Side-chain swaps in an antibody Fv against a putative Se/S carrier protein

The target was a bacterial putative Se/S carrier protein-like domain-containing protein.

Target sequence (residues cited without a prefix): MKEEQAASYGVVLFQSISGALRAEKLLKKQGIDHKLIPVPRHLSSDCGVCLRFLNQNESQIRKTLSGKVEIQSICPL

Starting Fv (heavy chain H: and light chain L:, each numbered sequentially): VH: QVQLVQSGAEVKKPGASVKVSCKASGYTFTSYDINWVRQAPGQGLEWMGEIVPVIGKTYYDEKFQGRVTMTRDTSISTAYMELSRLRSDDTAVYYCARDEEPGDFSFAYWGQGTTVTVSS VL: DIQMTQSPSFLSASVGDRVTITCRASQSISNDLAWYQQKPEKAPKRLIYKASTLQSGVPSRFSGSGSGTEFTLTISSLQPEDFATYYCQQYKSDPPTFGQGTKLEIK

This is the structural model for those sequences.
């Protein structure tokens, strides 16, 4: 159970590629660890990319994007 | 059948650039990242960077930042890695590699490798 | 960056031997570890991912174990085709990094 910390990444799903790119730019400005990846096959979104982030940073991710980028959902990777 | 087929061997002089291609087949090219890994003679494996083909976004290892450029042409399912200002210690085999599926960040599929020799 | 240290760097063994190769991470990578086999003049081949999941088509004599910082690759009964260099690789955090390799040679 404690080893489940190993699922250390989540993903932000977006309605559009432009939203994903805007989110990436905002997080880069804040110095928050992130990466755009193809959407994993167990997930679906309205576009083919999502943003991977360290789960420990989820609240910071939400705060940074809130009101600036519309997101579809945040999911475990 | 996932296949990654790379361009042929290159011999270059110090200060030149090299551009290696990696043609993908057997899958939807834009659905998976392409990674580049190199191996100097008798040495281990070194990750250089990756490209997200659907948008062309790149992530480079710090060691290569400023000298490497990764691109792709989605119309021919091909990724490219260009390394500039070559030095003798850039002599290596250069591989492209792909994960098995998005979210699995290890490399299930590898190109055959492209030997780049940098000598005077 | 997470450093991956393999031991031994070099191993001499006979056909039929049980062989264990270890890999240590400089910080916890949970189970985000892969093992690769590489023969001369060939690309690496992934044997194991998620520390213990055997790649399809890889013989069952290969197994992986461990989590956190310490991992092992075991070959239960060495075959002639298993003489190669073996690498571990973490993919917990960027950049992905490899161990320095373990060259397994015939005794």
């Amino acid at each position: 159970m404690k080893e489940e910390q190993a699922a250390s990444y989540g993903v932000v799903l977006f309605q559009s590629i432009s939203g994903a790119l805007r989110a990436e730019k905002l997080l880069k400005k804040q110095g928050i660890d992130h990466k755009l990846i193809p959407v994993p096959r167990h997930l679906s979104s309205d576009c083919g990319v999502c943003l991977r982030f360290l789960n420990q940073n989820e609240s910071q991710i939400r705060k940074t994007l809130s009101g600036k980028v519309e997101i579809q959902s945040i999911c475990p990777l | 059948q996932v296949q990654l087929v790379q361009s042929g061997a290159e011999v270059k002089k110090p200060g030149a650039s090299v551009k290696v291609s990696c043609k993908a087949s057997g899958y939807t090219f834009t659905s998976y990242d392409i990674n580049w890994v190199r191996q100097a003679p008798g040495q281990g494996l070194e990750w250089m960077g990756e490209i997200v083909p659907v948008i062309g976004k790149t992530y480079y290892d710090e060691k290569f930042q400023g000298r490497v450029t990764m691109t792709r042409d989605t119309s021919i399912s091909t990724a490219y890695m260009e390394l500039s200002r070559l030095r003798s210690d850039d002599t290596a085999v250069y591989y492209c590699a792909r994960d098995e599926e998005p979210g699995d960040f290890s490399f299930a599929y590898w190109g055959q490798g492209t030997t780049v020799t940098v000598s005077s | 960056d997470i450093q991956m240290t393999q031991s031994p760097s070099f191993l001499s063994a006979s056909v039929g031997d049980r062989v264990t190769i270890t890999c240590r991470a400089s910080q916890s990578i949970s189970n985000d570890l892969a093992w690769y086999q590489q023969k001369p003049e060939k690309a690496p081949k992934r044997l194991i991912y998620k520390a213990s999941t055997l790649q399809s088509g890889v013989p069952s004599r290969f197994s992986g174990s461990g989590s956190g910082t310490e991992f092992t690759l075991t070959i239960s009964s060495l075959q002639p085709e298993d003489f190669a260099t073996y690498y571990c690789q973490q993919y917990k955090s960027d950049p992905p990094t490899f161990g320095q390799g373990t060259k397994l040679e015939i005794k």

None of these binders was made or assayed, so every structure and binding effect is a prediction.

1. Following H:E101I, in CDR-H3, the complex showed impaired predicted binding relative to the starting Fv, the first baseline. The glutamate had formed a salt bridge with R41 in a target loop, a pairing that isoleucine cannot make. The mutant could not be placed reliably on the target, and the swap was dropped.

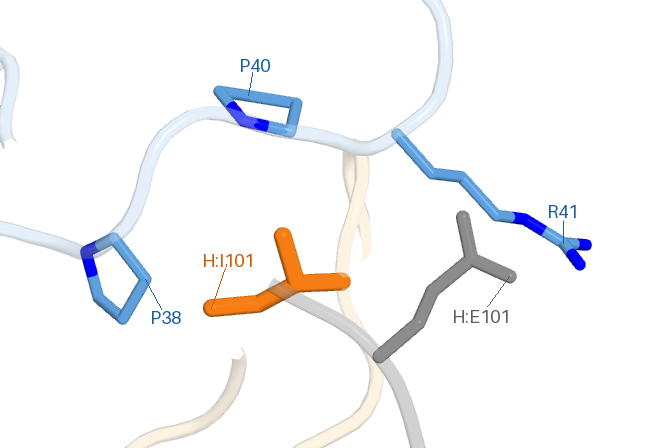
H:E101I near P38, P40 and R41, with the old side chain in gray, the new one in orange and target residues in blue. These views use one predicted model apiece and draw its polar contacts as dashes; the discussion ignores those that don't recur across predictions.

2. Mutant H:E101S was predicted to be affinity-lowering and was set aside. It too lacked a dependable binding geometry. Serine is polar but short and neutral, so polarity alone seemed unable to replace the reach and charge of glutamate.

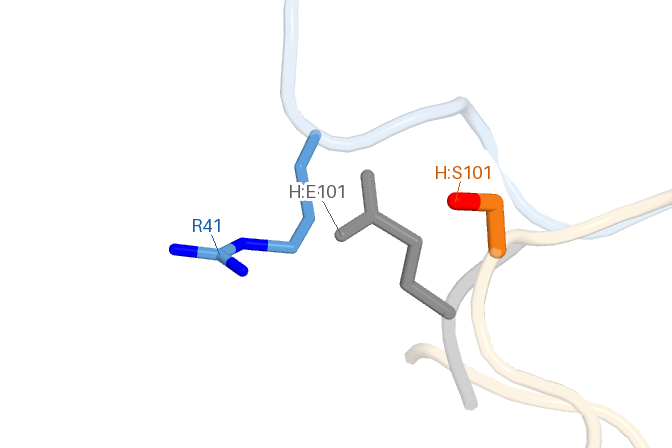
H:E101S beside target residue R41.

3. According to the structural model, H:D33S, in CDR-H1, greatly increased binding, and this mutant became the baseline. Aspartate had rested against P38, on a target strand, whereas serine only grazed it. The likely benefit was the removal of a charge from beside a nonpolar ring, where it would shed water without finding a partner. Elsewhere, L:K92 gained contact with A7, and H:E101 lost its salt bridge to R41, which was apparently dispensable in this setting.

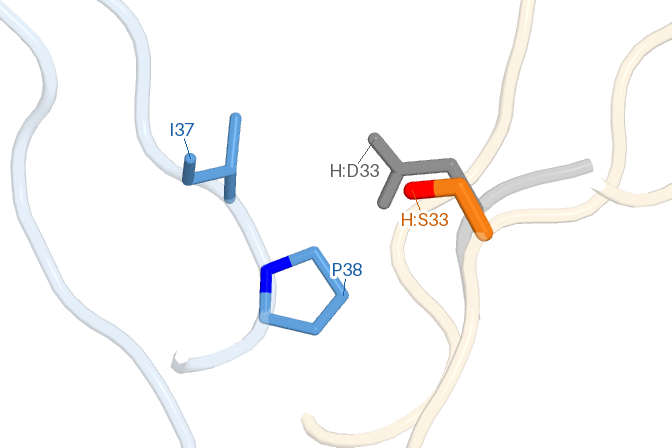
H:D33S with target residues I37 and P38.

4. With H:S33E, the modelled binder appeared to hold the target far less tightly, so serine stayed. Glutamate pressed against P38, as aspartate had, and L:K92 lost its contact with A7. Both acids thus touched the proline more than serine did and fared much worse, supporting the idea that a carboxylate was unwelcome there.

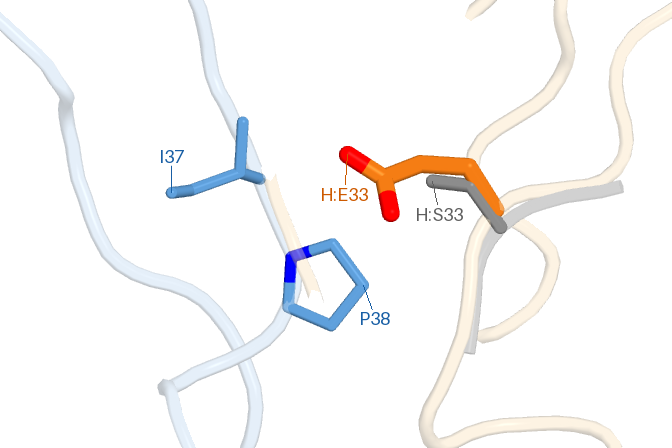
H:S33E with target residues I37 and P38.

5. Once H:I55M was in CDR-H2, predicted affinity was lower, and the baseline stood. Isoleucine had nestled against I17, L36 and V49, a hydrophobic patch formed by a helix and neighbouring strands. Methionine kept L36 and V49 but exchanged I17 for L21, while L:K92 no longer met A7. A compact, branched side chain probably fitted this spot better than a long, flexible one.

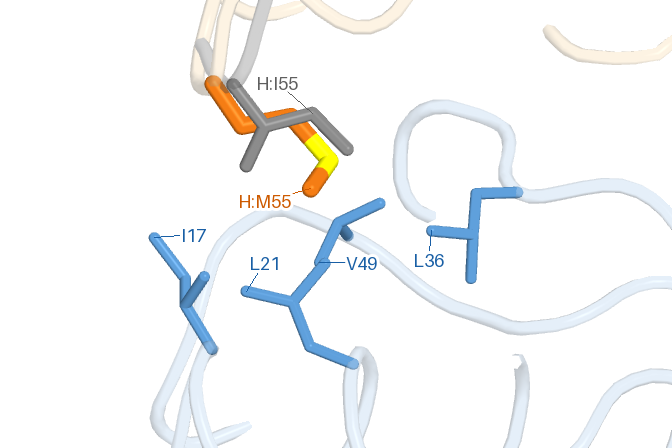
H:I55M among target residues I17, L21, L36 and V49.

6. Binding after H:P102L, in CDR-H3, was computed to be much weaker, and proline was retained. Its ring had lain along P38, V39 and P40, but the leucine mutant gave no trustworthy arrangement with the target. Leucine is bulkier and does not restrain the backbone as proline does, and either difference could have spoiled the fit.

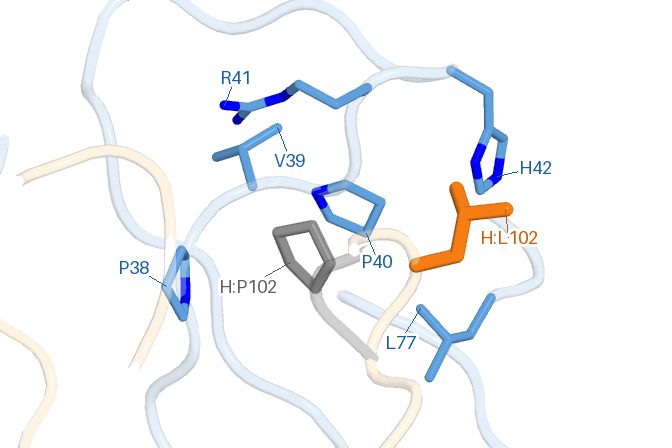
H:P102L laid onto the earlier design's pose, near target residues P38, V39, P40, R41 and H42.

7. Following H:V54L, in CDR-H2, the complex showed improved predicted binding, and the swap joined H:D33S in the baseline. Valine had only skimmed I17, G48 and V49, whereas leucine settled against them. Its extra carbon plausibly supplied the reach needed to cover this nonpolar surface.

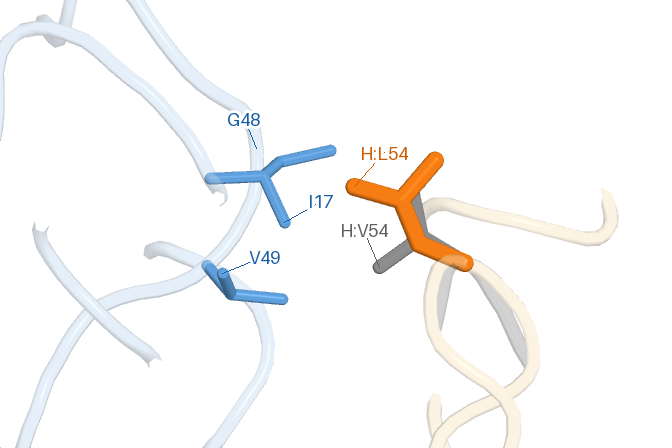
H:V54L with target residues I17, G48 and V49.

8. Mutant H:I55H was predicted to be strongly affinity-lowering and was discarded. Isoleucine had again been in contact with I17, L36 and V49, but the mutant's placement was too uncertain to assign new contacts. A flat, polar imidazole presumably suited this aliphatic patch poorly.

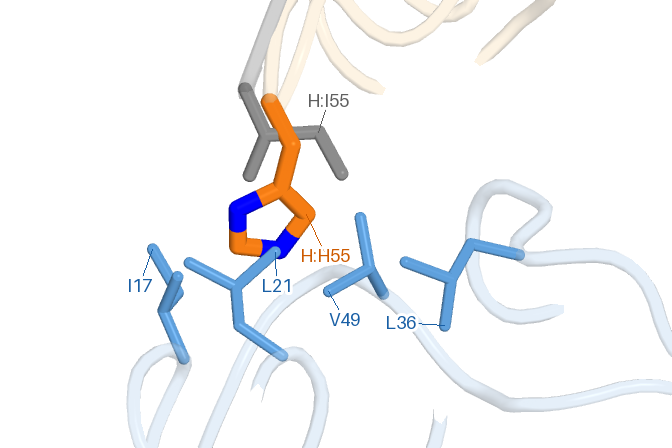
H:I55H laid onto the earlier design's pose, among target residues I17, L21, L36 and V49.

9. According to the structural model, H:F105Y, in CDR-H3, increased binding, and it was added to the baseline. Phenylalanine had simply leaned on the strand residue K35, whereas tyrosine, with its added hydroxyl, hydrogen-bonded to it. H:E101 also gained a hydrogen bond to the backbone of H42, so the benefit may have come partly from a better-seated loop.

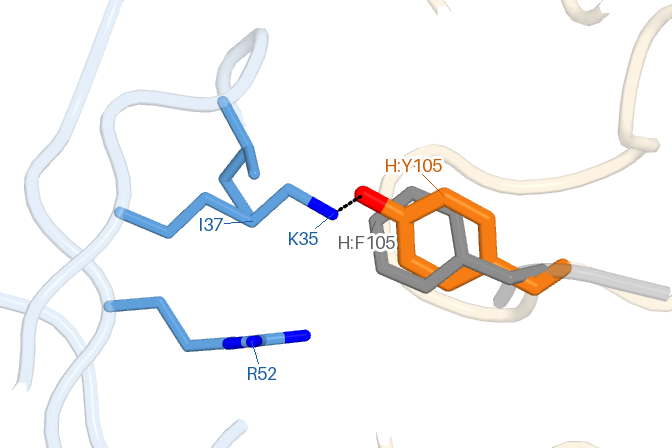
H:F105Y with target residues K35, I37 and R52.

10. With L:D94I, in CDR-L3, the modelled binder appeared to bind far less tightly, and the swap was rejected. Aspartate had formed salt bridges with K35 and R52. Isoleucine still touched both, but probably crowded their positive charges without offering any compensation. The contact between L:K92 and A7 also disappeared.

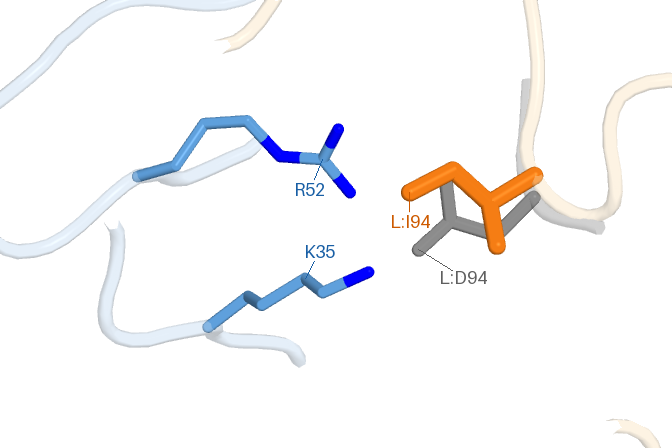
L:D94I with target residues K35 and R52.

11. Once L:D94G was in the sequence, expected affinity was lower, so aspartate remained. Glycine made a backbone hydrogen bond to Y9, and L:S93 came to rest against that tyrosine, but the salt bridges were gone, as was the packing of L:K92 against A7. The new contacts may have made the loss milder than with isoleucine, yet both mutants pointed to a need for negative charge here.

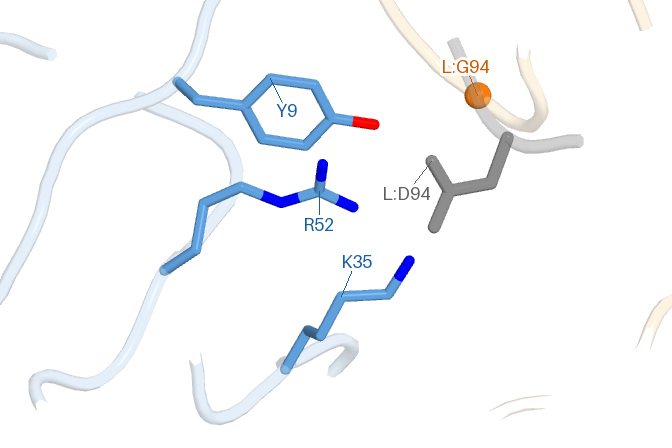
L:D94G with target residues Y9, K35 and R52.

12. Binding after H:Y32M, in CDR-H1, was predicted to be weaker, and tyrosine was kept. Its ring had lain against R41, whereas methionine only brushed R41 and P38. R41 gained a salt bridge with H:E101 and a hydrogen bond with the backbone of H:E100, but also sat close to the positive H:R98. Meanwhile, H:E101 gave up its contact with P40 and its hydrogen bonds to H42. These losses and the charge repulsion seemingly outweighed the new bonds.

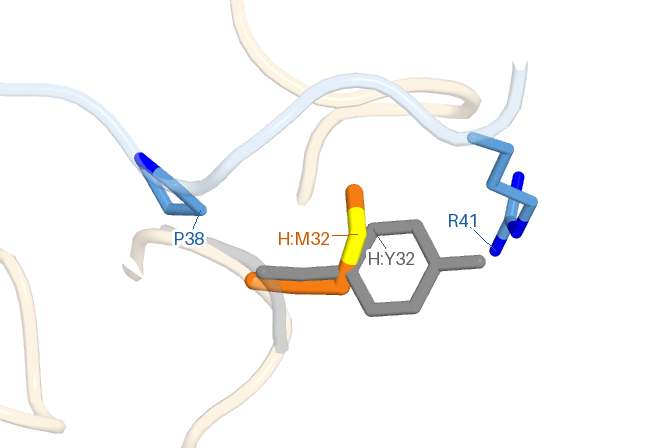
H:Y32M with target residues P38 and R41.

13. Following H:P102A, the complex showed severely impaired predicted binding, and the baseline was unchanged. Alanine still met P38 and P40 but no longer V39. Since both a smaller and a larger side chain had fared badly, the shape and rigidity of proline probably mattered more than nonpolar character alone.

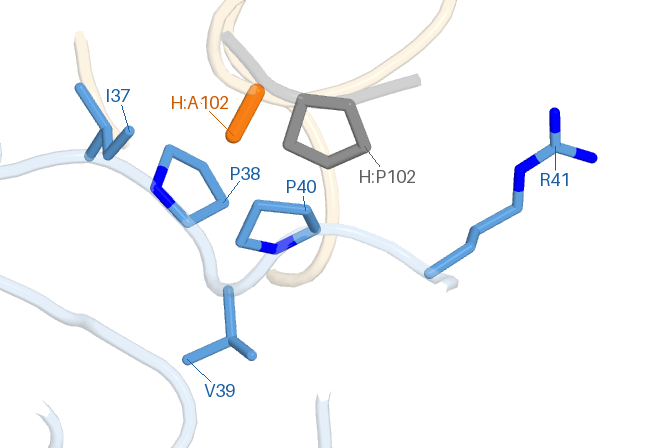
H:P102A along target residues I37, P38, V39, P40 and R41.

14. Mutant L:S28Q, in CDR-L1, was predicted to be roughly affinity-preserving and was not carried forward. Serine had made only glancing contact with E3, near the target's N-terminus, and glutamine found no consistent partner. The position appeared too peripheral to contribute much.

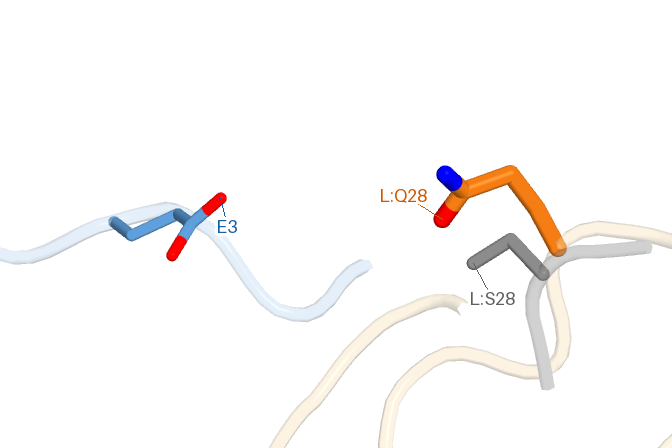
L:S28Q with target residue E3.

15. According to the structural model, H:S33G decreased binding, so serine was retained. Both residues made only marginal contact with P38, which did not explain the difference. H:E101 did lose its hydrogen bond to the backbone of H42, perhaps because glycine left the neighbouring loops less well supported.

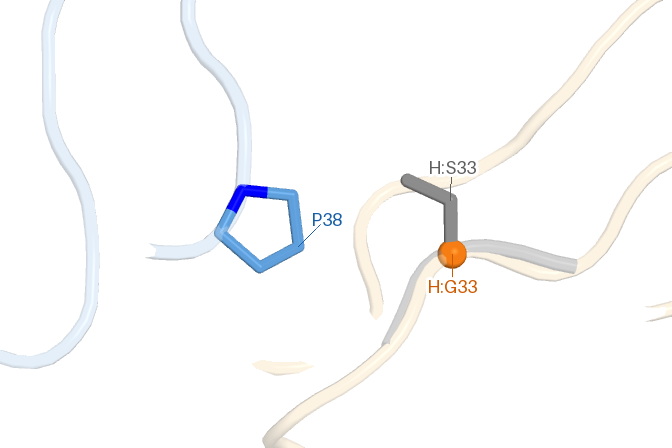
H:S33G beside target residue P38.

The best design combined H:D33S, H:V54L and H:F105Y. Its interface was modelled with confidence, and it was predicted to bind far better than the starting Fv.

Final sequence: VH: QVQLVQSGAEVKKPGASVKVSCKASGYTFTSYSINWVRQAPGQGLEWMGEIVPLIGKTYYDEKFQGRVTMTRDTSISTAYMELSRLRSDDTAVYYCARDEEPGDYSFAYWGQGTTVTVSS VL: DIQMTQSPSFLSASVGDRVTITCRASQSISNDLAWYQQKPEKAPKRLIYKASTLQSGVPSRFSGSGSGTEFTLTISSLQPEDFATYYCQQYKSDPPTFGQGTKLEIK

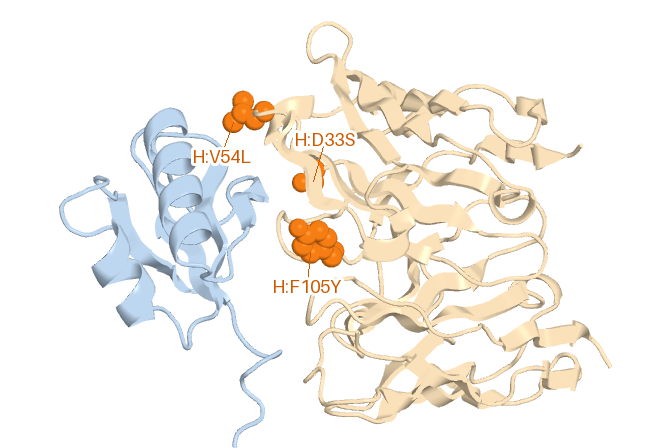
The whole final complex, with the target in pale blue, the binder in pale orange and the side chains that differ from the start as orange spheres.

Overall, the predictions favored a binder matched to three parts of this target. The hydrophobic patch of I17, L36, G48 and V49 suited branched aliphatic side chains, H:L54 and H:I55. The basic pair K35 and R52 called for an acid, L:D94, with K35 further engaged by a salt bridge from H:E50 and a hydrogen bond from H:Y105. The stretch from P38 to H42 suited the rigid ring of H:P102, the aromatic H:Y32 against R41, and the long, hydrogen-bonding H:E101, with the small, neutral H:S33 nearby. H:V52 against P38, H:K57 paired with E24, and H:Y59 at K35 and L36 completed the modelled interface, although none was varied.

The predictions disfavored an acid or glycine at H:33, methionine or histidine at H:55, methionine at H:32, removal of the charge at L:94 or H:101, and replacement of the proline at H:102. They favored added contact where its chemistry suited the target surface and the existing anchors stayed in place.